Side-chain replacements in a nanobody against a bacterial orphan protein

The target was a bacterial orphan protein, and the sequence used may represent just one of its domains. The binder was a nanobody (VHH) of 115 residues. Residues are numbered sequentially along each chain, not by an antibody numbering scheme.

Target sequence: MNTLEINQKKVIETKALLLDIIKEPSRFKEDDRLRPALKSQNGLAKYTNIERGIASCTLNTLKSASEPLLVRGFTELDELRNSAKDTIESAILGDKATKSTRTGLRNKIDKLEAQLSTMQKSDFLLTVLITELRGELKKMAHSSDSSELRRAEYHRINRIIEAKLSYTLHGKT

Starting nanobody: QVQLVESGGALVQPGGSLRLSCAASGFSIRYFAMRWYRQAPGKEREWVAGMAGFDGSTSYEDSVKGRFTISRDDARNTVYLQMNSLKPEDTAVYYCNVRISGSYWGQGTQVTVSS

Predicted complex (target, then binder):
Amino acid sequence: MNTLEINQKKVIETKALLLDIIKEPSRFKEDDRLRPALKSQNGLAKYTNIERGIASCTLNTLKSASEPLLVRGFTELDELRNSAKDTIESAILGDKATKSTRTGLRNKIDKLEAQLSTMQKSDFLLTVLITELRGELKKMAHSSDSSELRRAEYHRINRIIEAKLSYTLHGKT
Amino acid sequence: QVQLVESGGALVQPGGSLRLSCAASGFSIRYFAMRWYRQAPGKEREWVAGMAGFDGSTSYEDSVKGRFTISRDDARNTVYLQMNSLKPEDTAVYYCNVRISGSYWGQGTQVTVSS
């Protein structure tokens, strides 16, 4: 290909690439060569892609080659460059927002599971305590001990209950 | 000796259709952006439609989208503008344009839409 044909193909294939990026930006998010190409007009001019037939040229060459090929000349190509840049940046930001939301939700799930485990442990300990109290009530109902002995037993049991309640309600020891 | 010759301008009723032609010589229309402009009396020349070189992608001014269609015949070296649903505000002289090393214009063709 002569220089004219190389420059024509640069314009045509650069336009096609920019449209592809705008249409499906996720395909291009990991292409390290595209960042410098999309950042500036000169970056676009210097961009190479052998598979697409895109050669490097000067910015003045890109501008002058664009004028006869594109309805709005280089202005059209530059607008596509900015649109492709914005579209890729939006796709990358969307991915980061999605990952941050998943991480935030995972952390909240872990915290809620820990709270549930603590509540289940407390519920179990209270059930054991109630079962013990029912047993002590039954013993007291069938007891032939003196009123004095029953009162002493009440205070003993009540001390145990207070200690178990403190542990159960606060998870302390 | 780049030359563009427009033809097909006529008087038509509102809602009517018309096809303009731009016969090109001295270059191949396949390789260059081809453009239609129009100029109404007392107004500035305005872009109407265009077709890119090679891929033939088209673009249109907002007021003509859906009503006008640009096309080309590479073998006849001719660009067309199909104008449908014509309105009185489409009344103008229509010009064909190409940019190579400089801009080239045809003589224009008169389109009149009269209610």

The site comprised target residues Q8, I12 and K15 in one helical stretch, E67, P68 and L69 in another, and the adjoining loop residues L70 and V71. Every structure and binding outcome described here came from computational prediction, not from experiment.

Each round altered the running best, initially the starting nanobody, and was judged against it. Replacements were always made in the binder and came in pairs, so their individual effects could only be inferred.

Round 1. F54I/D55N altered neighbouring residues in CDR2. Binder F54 had rested against target Q8, I12 and L69, and D55 had formed a salt bridge with target K15. The pair was predicted to be strongly deleterious, and the starting design was kept. The variant could not be placed reliably on the target. Isoleucine lacks the broad face of an aromatic ring and asparagine carries no charge, so both packing and attraction to K15 may have suffered.

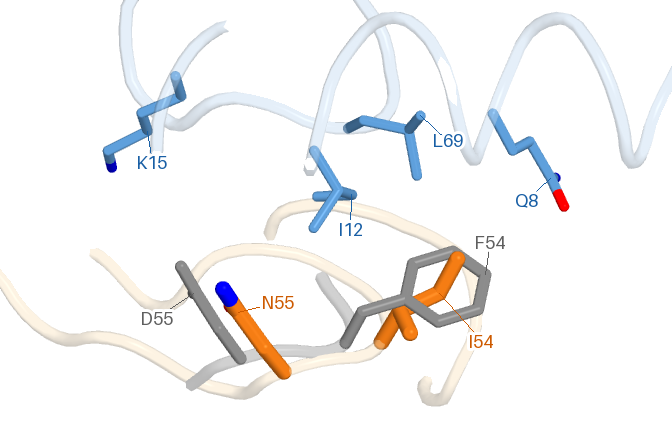
F54I/D55N near target Q8, I12, K15 and L69, with old side chains in gray, new ones in orange and target residues in blue. Throughout, dashed lines are the polar contacts of just the one model drawn; the description keeps to bonds found in a majority of the models.

Round 2. Y31L/R99K changed CDR1 and CDR3. Binder Y31 had only grazed target P68 and L69, while R99 had lain against target E67. These replacements were predicted to be strongly beneficial, and both entered the running best. K99 formed a salt bridge with E67, and L31 reached a separate, largely nonpolar target patch at F124, T127 and V128. Binder R30 gained a salt bridge with target D123 and F54 extended its packing to target K15, although binder G53 lost a backbone hydrogen bond to target L69. Better charge pairing, added nonpolar contact or both could account for the gain.

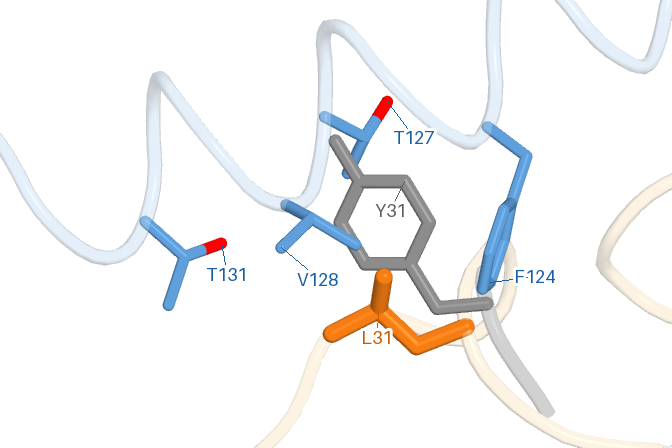
Y31L beside target F124, T127, V128 and T131, with the old binder superimposed on the new pose.

Round 3. L31F/A33D fell within CDR1. Binder L31 had contacted target F124, T127 and V128. A33 had nestled against target L70 and V71, with its backbone hydrogen-bonded to that of target P68. The change was predicted to be strongly deleterious and was discarded. No dependable pose emerged. Aspartate was a plausible cause, since it would press a charge against nonpolar side chains where only a methyl group had been.

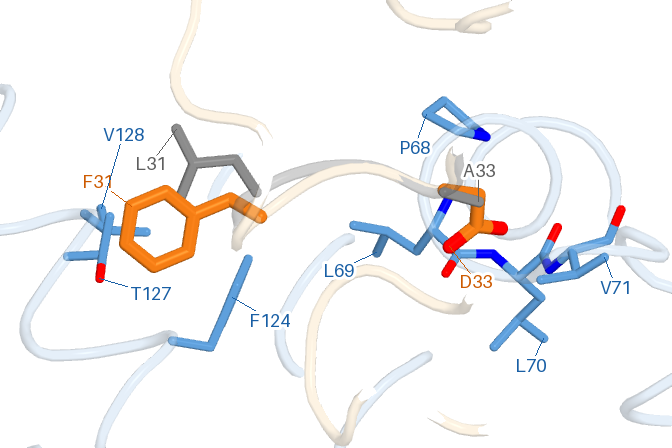
L31F/A33D overlaid on the earlier pose, near target P68, L69, L70, V71, F124, T127 and V128.

Round 4. F54I/K99A involved CDR2 and CDR3. In the running best, binder F54 touched target I12, K15, L69, L70 and F124 and shared a backbone hydrogen bond with target K121, while K99 paired with target E67. The prediction was for a strongly deleterious effect, so neither replacement was kept. The binder's position became uncertain, as it had with F54I in round 1. Losing the ring probably mattered again, but alanine also removed the charge facing E67.

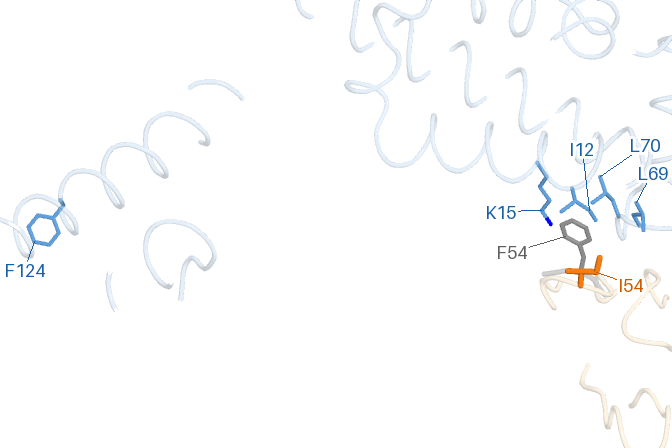
F54I among target I12, K15, L69, L70 and F124.

Round 5. R35L/S57M exchanged polar side chains for nonpolar ones. Binder R35, in CDR1, had hydrogen-bonded to the target backbone at E67, L70 and V71, and S57, in CDR2, to target K15. This pair was predicted to be strongly deleterious and was dropped. The model found no convincing complex. Backbone carbonyls need hydrogen-bond donors, which a leucine side chain cannot supply, and methionine is a poor substitute for a hydroxyl beside lysine.

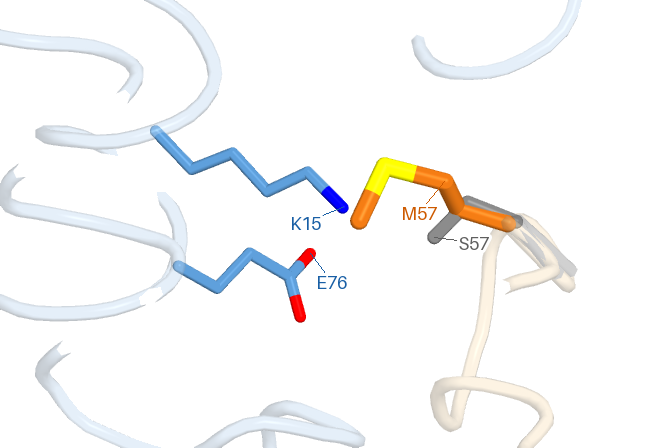
S57M overlaid on the earlier pose, near target K15 and E76.

Round 6. G50D/S59A changed CDR2 residues with little direct contact. Binder G50 had brushed target V71, and S59 had brushed V71 and R72. Together the replacements were predicted to be strongly deleterious, leaving the running best unchanged. No reliable pose remained, which the loss of such faint contacts hardly explained. Aspartate may have lacked room beside V71 or disturbed the nanobody's own structure.

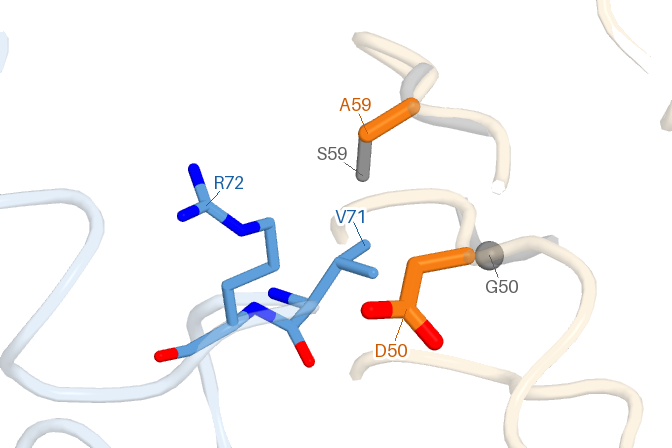
G50D/S59A overlaid on the earlier pose, beside target V71 and R72.

Round 7. A33I/R35M returned to CDR1. Binder A33 had sat against the target segment from P68 to V71, and R35 had bonded to the backbone at E67, L70 and V71. A strongly deleterious effect was predicted, and the variant was set aside. It had no trustworthy placement. Methionine is long but cannot reproduce arginine's hydrogen bonds, and branched isoleucine may have held the two backbones apart despite suiting the nonpolar surroundings.

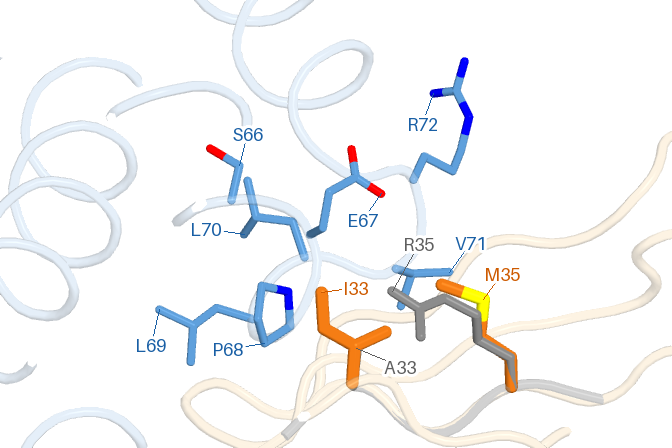
A33I/R35M overlaid on the earlier pose, along target residues S66 to R72.

Round 8. L31Y/F54Y placed tyrosines in CDR1 and CDR2. Binder L31 had occupied the target patch around F124, and F54 had spanned target I12, K15, L69, L70 and F124. The combination was predicted to be strongly deleterious and was not retained. Y31 merely skimmed P68 and L69, while Y54 packed against only I12 and L69. Binder G53 regained its bond to L69, but the R30 salt bridge with target D123 disappeared. The contacts largely reverted to those of the start, perhaps because of Y31, the added hydroxyl at position 54, or both.

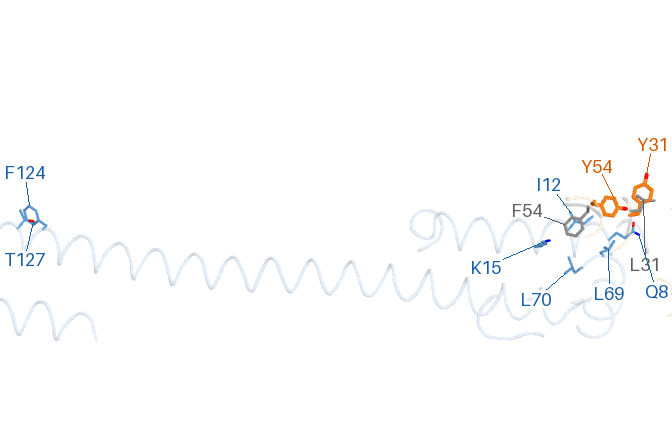
L31Y/F54Y with target Q8, I12, K15, L69, L70, F124 and T127.

Round 9. A52V/D55T put branched side chains into CDR2. Binder A52 had lightly touched target L69 and V71, while D55 had paired with target K15 and lain against S117. The outcome was predicted to be strongly deleterious, and the running best stood. The model could not settle on a pose. As in round 1, the negative charge facing K15 was gone, although crowding by valine was another possible cause.

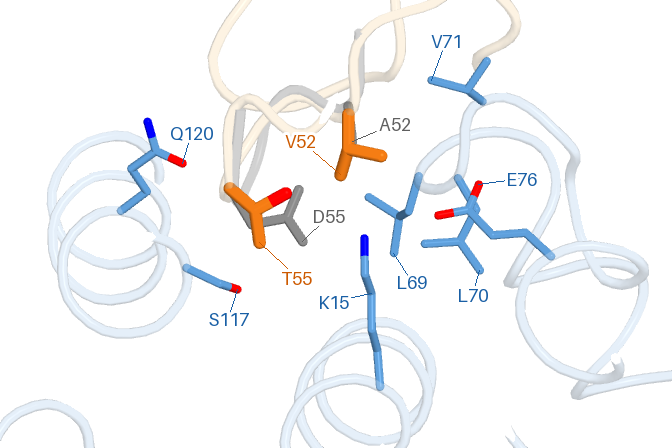
A52V/D55T overlaid on the earlier pose, near target K15, L69, L70, V71, S117 and Q120.

Round 10. L31F/F32L swapped adjacent CDR1 side chains. Binder L31 had contacted target F124, T127 and V128, and F32 had covered target P68. The swap was predicted to be neutral and was not adopted. L32 still packed against P68, but F31 made only glancing contact with target L69, and binder R30 lost target D123. Contacts around F124 and D123 therefore seemed dispensable, unless L32 had offset their loss. The tolerance of F31 here also pointed toward A33D as the main problem in round 3.

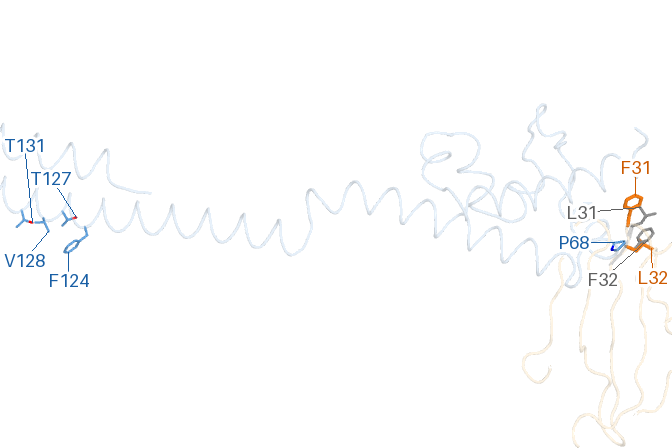
L31F/F32L with target P68, F124, T127, V128 and T131.

Round 11. M51Y/F54M altered CDR2, where binder M51 had scarcely reached target V71 and F54 had filled the space among target I12, K15, L69, L70 and F124. The replacements were predicted to be deleterious and were rejected. The binder shifted, Y51 remained marginal, and M54 touched only I12 and L69. Binder R30 and L31 lost target D123 and F124, respectively. Flexible methionine apparently preserved only part of the ring's packing, though Y51 may have contributed to the decline.

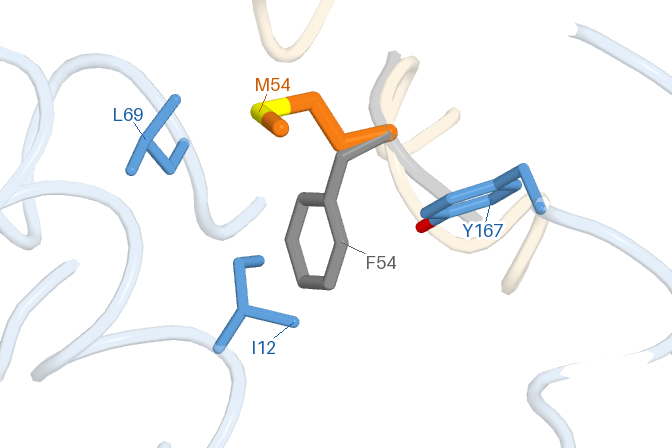
F54M near target I12, L69 and Y167, with the old binder superimposed on the new pose.

Round 12. F32L/S59G shortened side chains in CDR1 and CDR2. Binder F32 had rested on target P68, and S59 had been at the fringe of target V71 and R72. This pair was predicted to be beneficial, and it became part of the running best. L32 kept the P68 contact, whereas G59 made no persistent contact with the target. The pose shifted, separating binder R30 from target D123 and L31 from target F124. The contacts did not explain the gain, though smaller side chains may have let the binder settle more comfortably around P68 to V71.

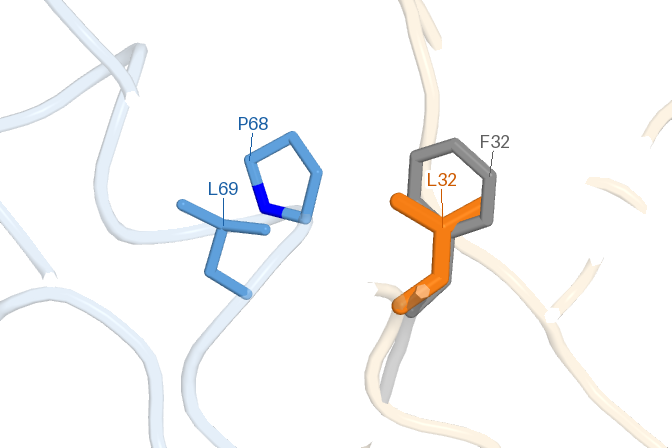
F32L beside target P68 and L69.

Round 13. L32F/F54Y restored a ring in CDR1 and added a hydroxyl in CDR2. Binder L32 had touched target P68, and F54 had contacted target I12, K15, L69 and L70. The variant was predicted to be strongly deleterious and was not carried forward. F32 stayed on P68, but in a shifted pose Y54 packed against I12, L70 and F124. Binder L31 regained target F124 and T127, while A33 lost L70 and V71 and S57 lost its bond to K15. Those outer contacts seemed a poor exchange for the central ones, and the result echoed the tyrosine at position 54 in round 8.

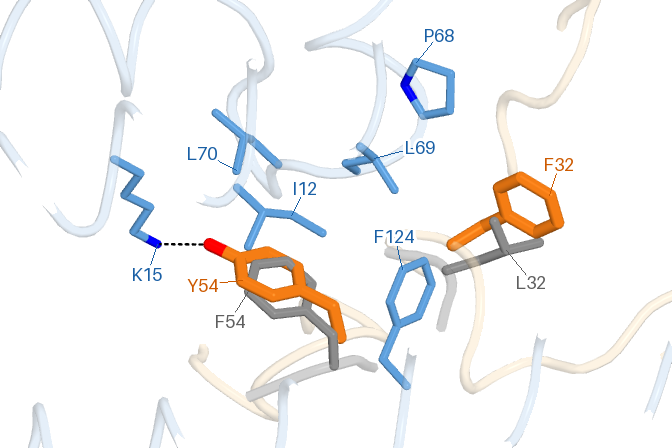
L32F/F54Y with target I12, K15, P68, L69, L70 and F124, the old binder superimposed on the new pose.

Round 14. F54K/S57T changed the CDR2 residues around target K15. Binder F54 had packed against it and against target I12, L69 and L70, while S57 had hydrogen-bonded to it. The effect was predicted to be strongly deleterious, so the running best was retained. The pose moved, and although T57 preserved the hydrogen bond, K54 packed only against I12. Lysine was the likelier cause, since it brought a positive charge close to K15 and the nonpolar leucines.

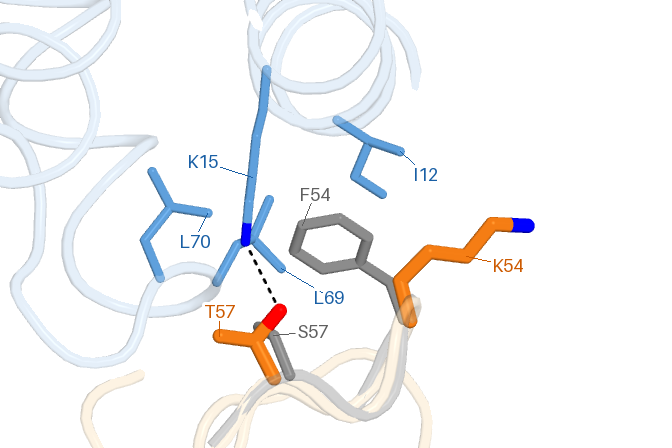
F54K/S57T near target I12, K15, L69 and L70.

Round 15. L31F/K99P involved CDR1 and CDR3. Binder L31 by then only grazed target Q8 and L69, while K99 packed against target E67 and formed a salt bridge with it. These replacements were predicted to be strongly deleterious and were discarded. In a shifted pose, F31 reached target F124 and T127, and P99 lay against E67 and P68. Binder R35 gained a salt bridge with E67, but A33 lost target V71. Proline removed a charge and would constrain the CDR3 backbone, and the new contacts apparently did not compensate.

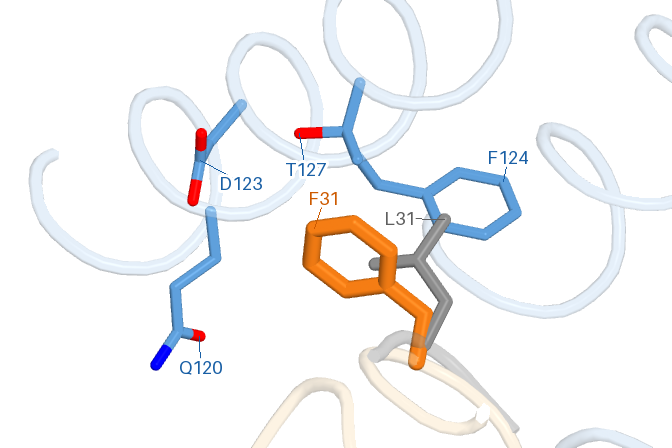
L31F near target Q120, D123, F124 and T127, with the old binder superimposed on the new pose.

Round 16. R35K/I100R changed CDR1 and CDR3. Binder R35 had bonded to the target backbone at E67, L70 and V71, and I100 had made slight contact with target P68. The pair was predicted to be neutral, and the running best stayed in place. The pose shifted, with K35 packing against V71 and bonding to its backbone while R100 remained peripheral. Unlike leucine or methionine, lysine kept a positively charged hydrogen-bond donor at position 35, which may explain why it was tolerated.

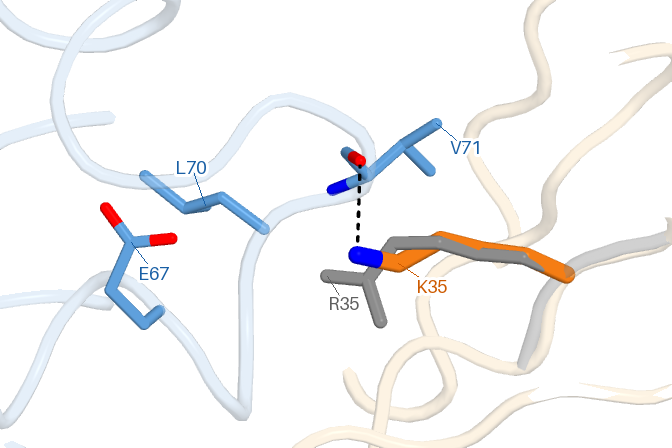
R35K beside target E67, L70 and V71, with the old binder superimposed on the new pose.

Round 17. L31I/A33K lay in CDR1. Binder L31 had been loosely associated with target Q8 and L69, while A33 had fitted against target L70 and V71 and bonded through its backbone to P68. The replacements were predicted to be strongly deleterious and were not kept. No credible pose was obtained. Lysine probably overfilled the space at position 33, as aspartate and isoleucine may have done earlier.

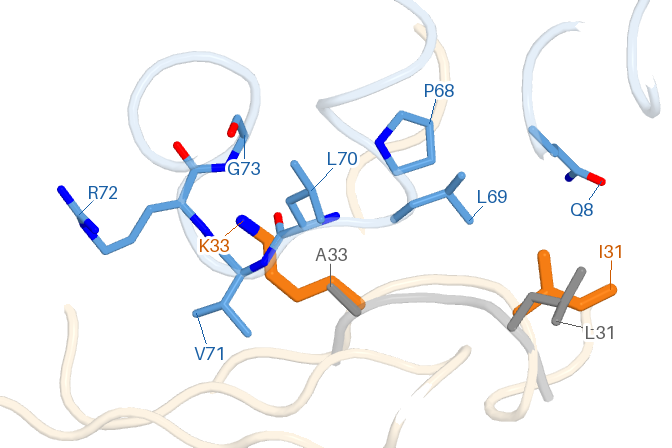
L31I/A33K overlaid on the earlier pose, near target Q8 and residues P68 to G73.

The best design overall came from round 12 and carried Y31L/F32L/S59G/R99K. It was predicted to be a large improvement on the starting nanobody, and its interface was modelled with confidence.

Final nanobody: QVQLVESGGALVQPGGSLRLSCAASGFSIRLLAMRWYRQAPGKEREWVAGMAGFDGSTGYEDSVKGRFTISRDDARNTVYLQMNSLKPEDTAVYYCNVKISGSYWGQGTQVTVSS

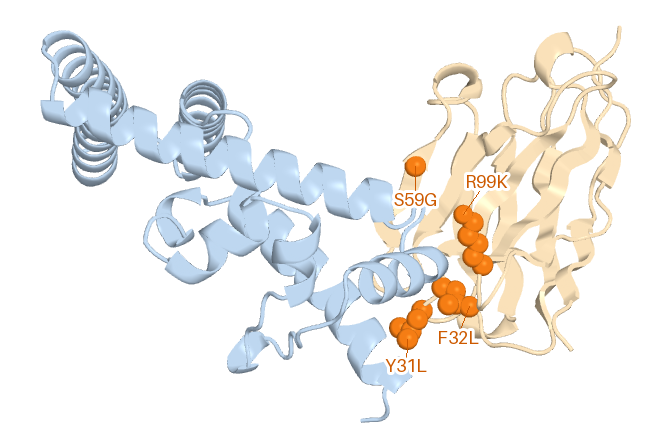
The final complex, with the target in pale blue, the binder in pale orange and side chains that differ from the start as orange spheres.

The predictions favored a close fit to the target segment from E67 to V71. On the binder, this meant a nonpolar residue at position 32 over target P68, with leucine in the best design, and a small alanine at 33, whose backbone bonded to P68. Position 35 suited a positively charged donor, arginine or lysine, directed at the target backbone. Framework W47 packed against target V71, although it was never varied, and lysine at 99 complemented target E67.

In CDR2, the predictions favored phenylalanine at 54, packed among target I12, K15, L69 and L70. Beside it, aspartate at 55 and a small hydroxyl side chain at 57 engaged target K15. Leucine at 31 and glycine at 59 accompanied improvements, but neither made a substantial contact in the final complex, and reaching the target patch around F124 did not reliably help.

The predictions argued against larger side chains at 33, nonpolar ones at 35, any tested substitute for F54, and loss of the charge at 55 or 99. They also suggested caution about adding bulk at 50 or 52, close to target V71. Because the replacements were always paired, these preferences remained inferences, firmest where different variants at a position gave the same result.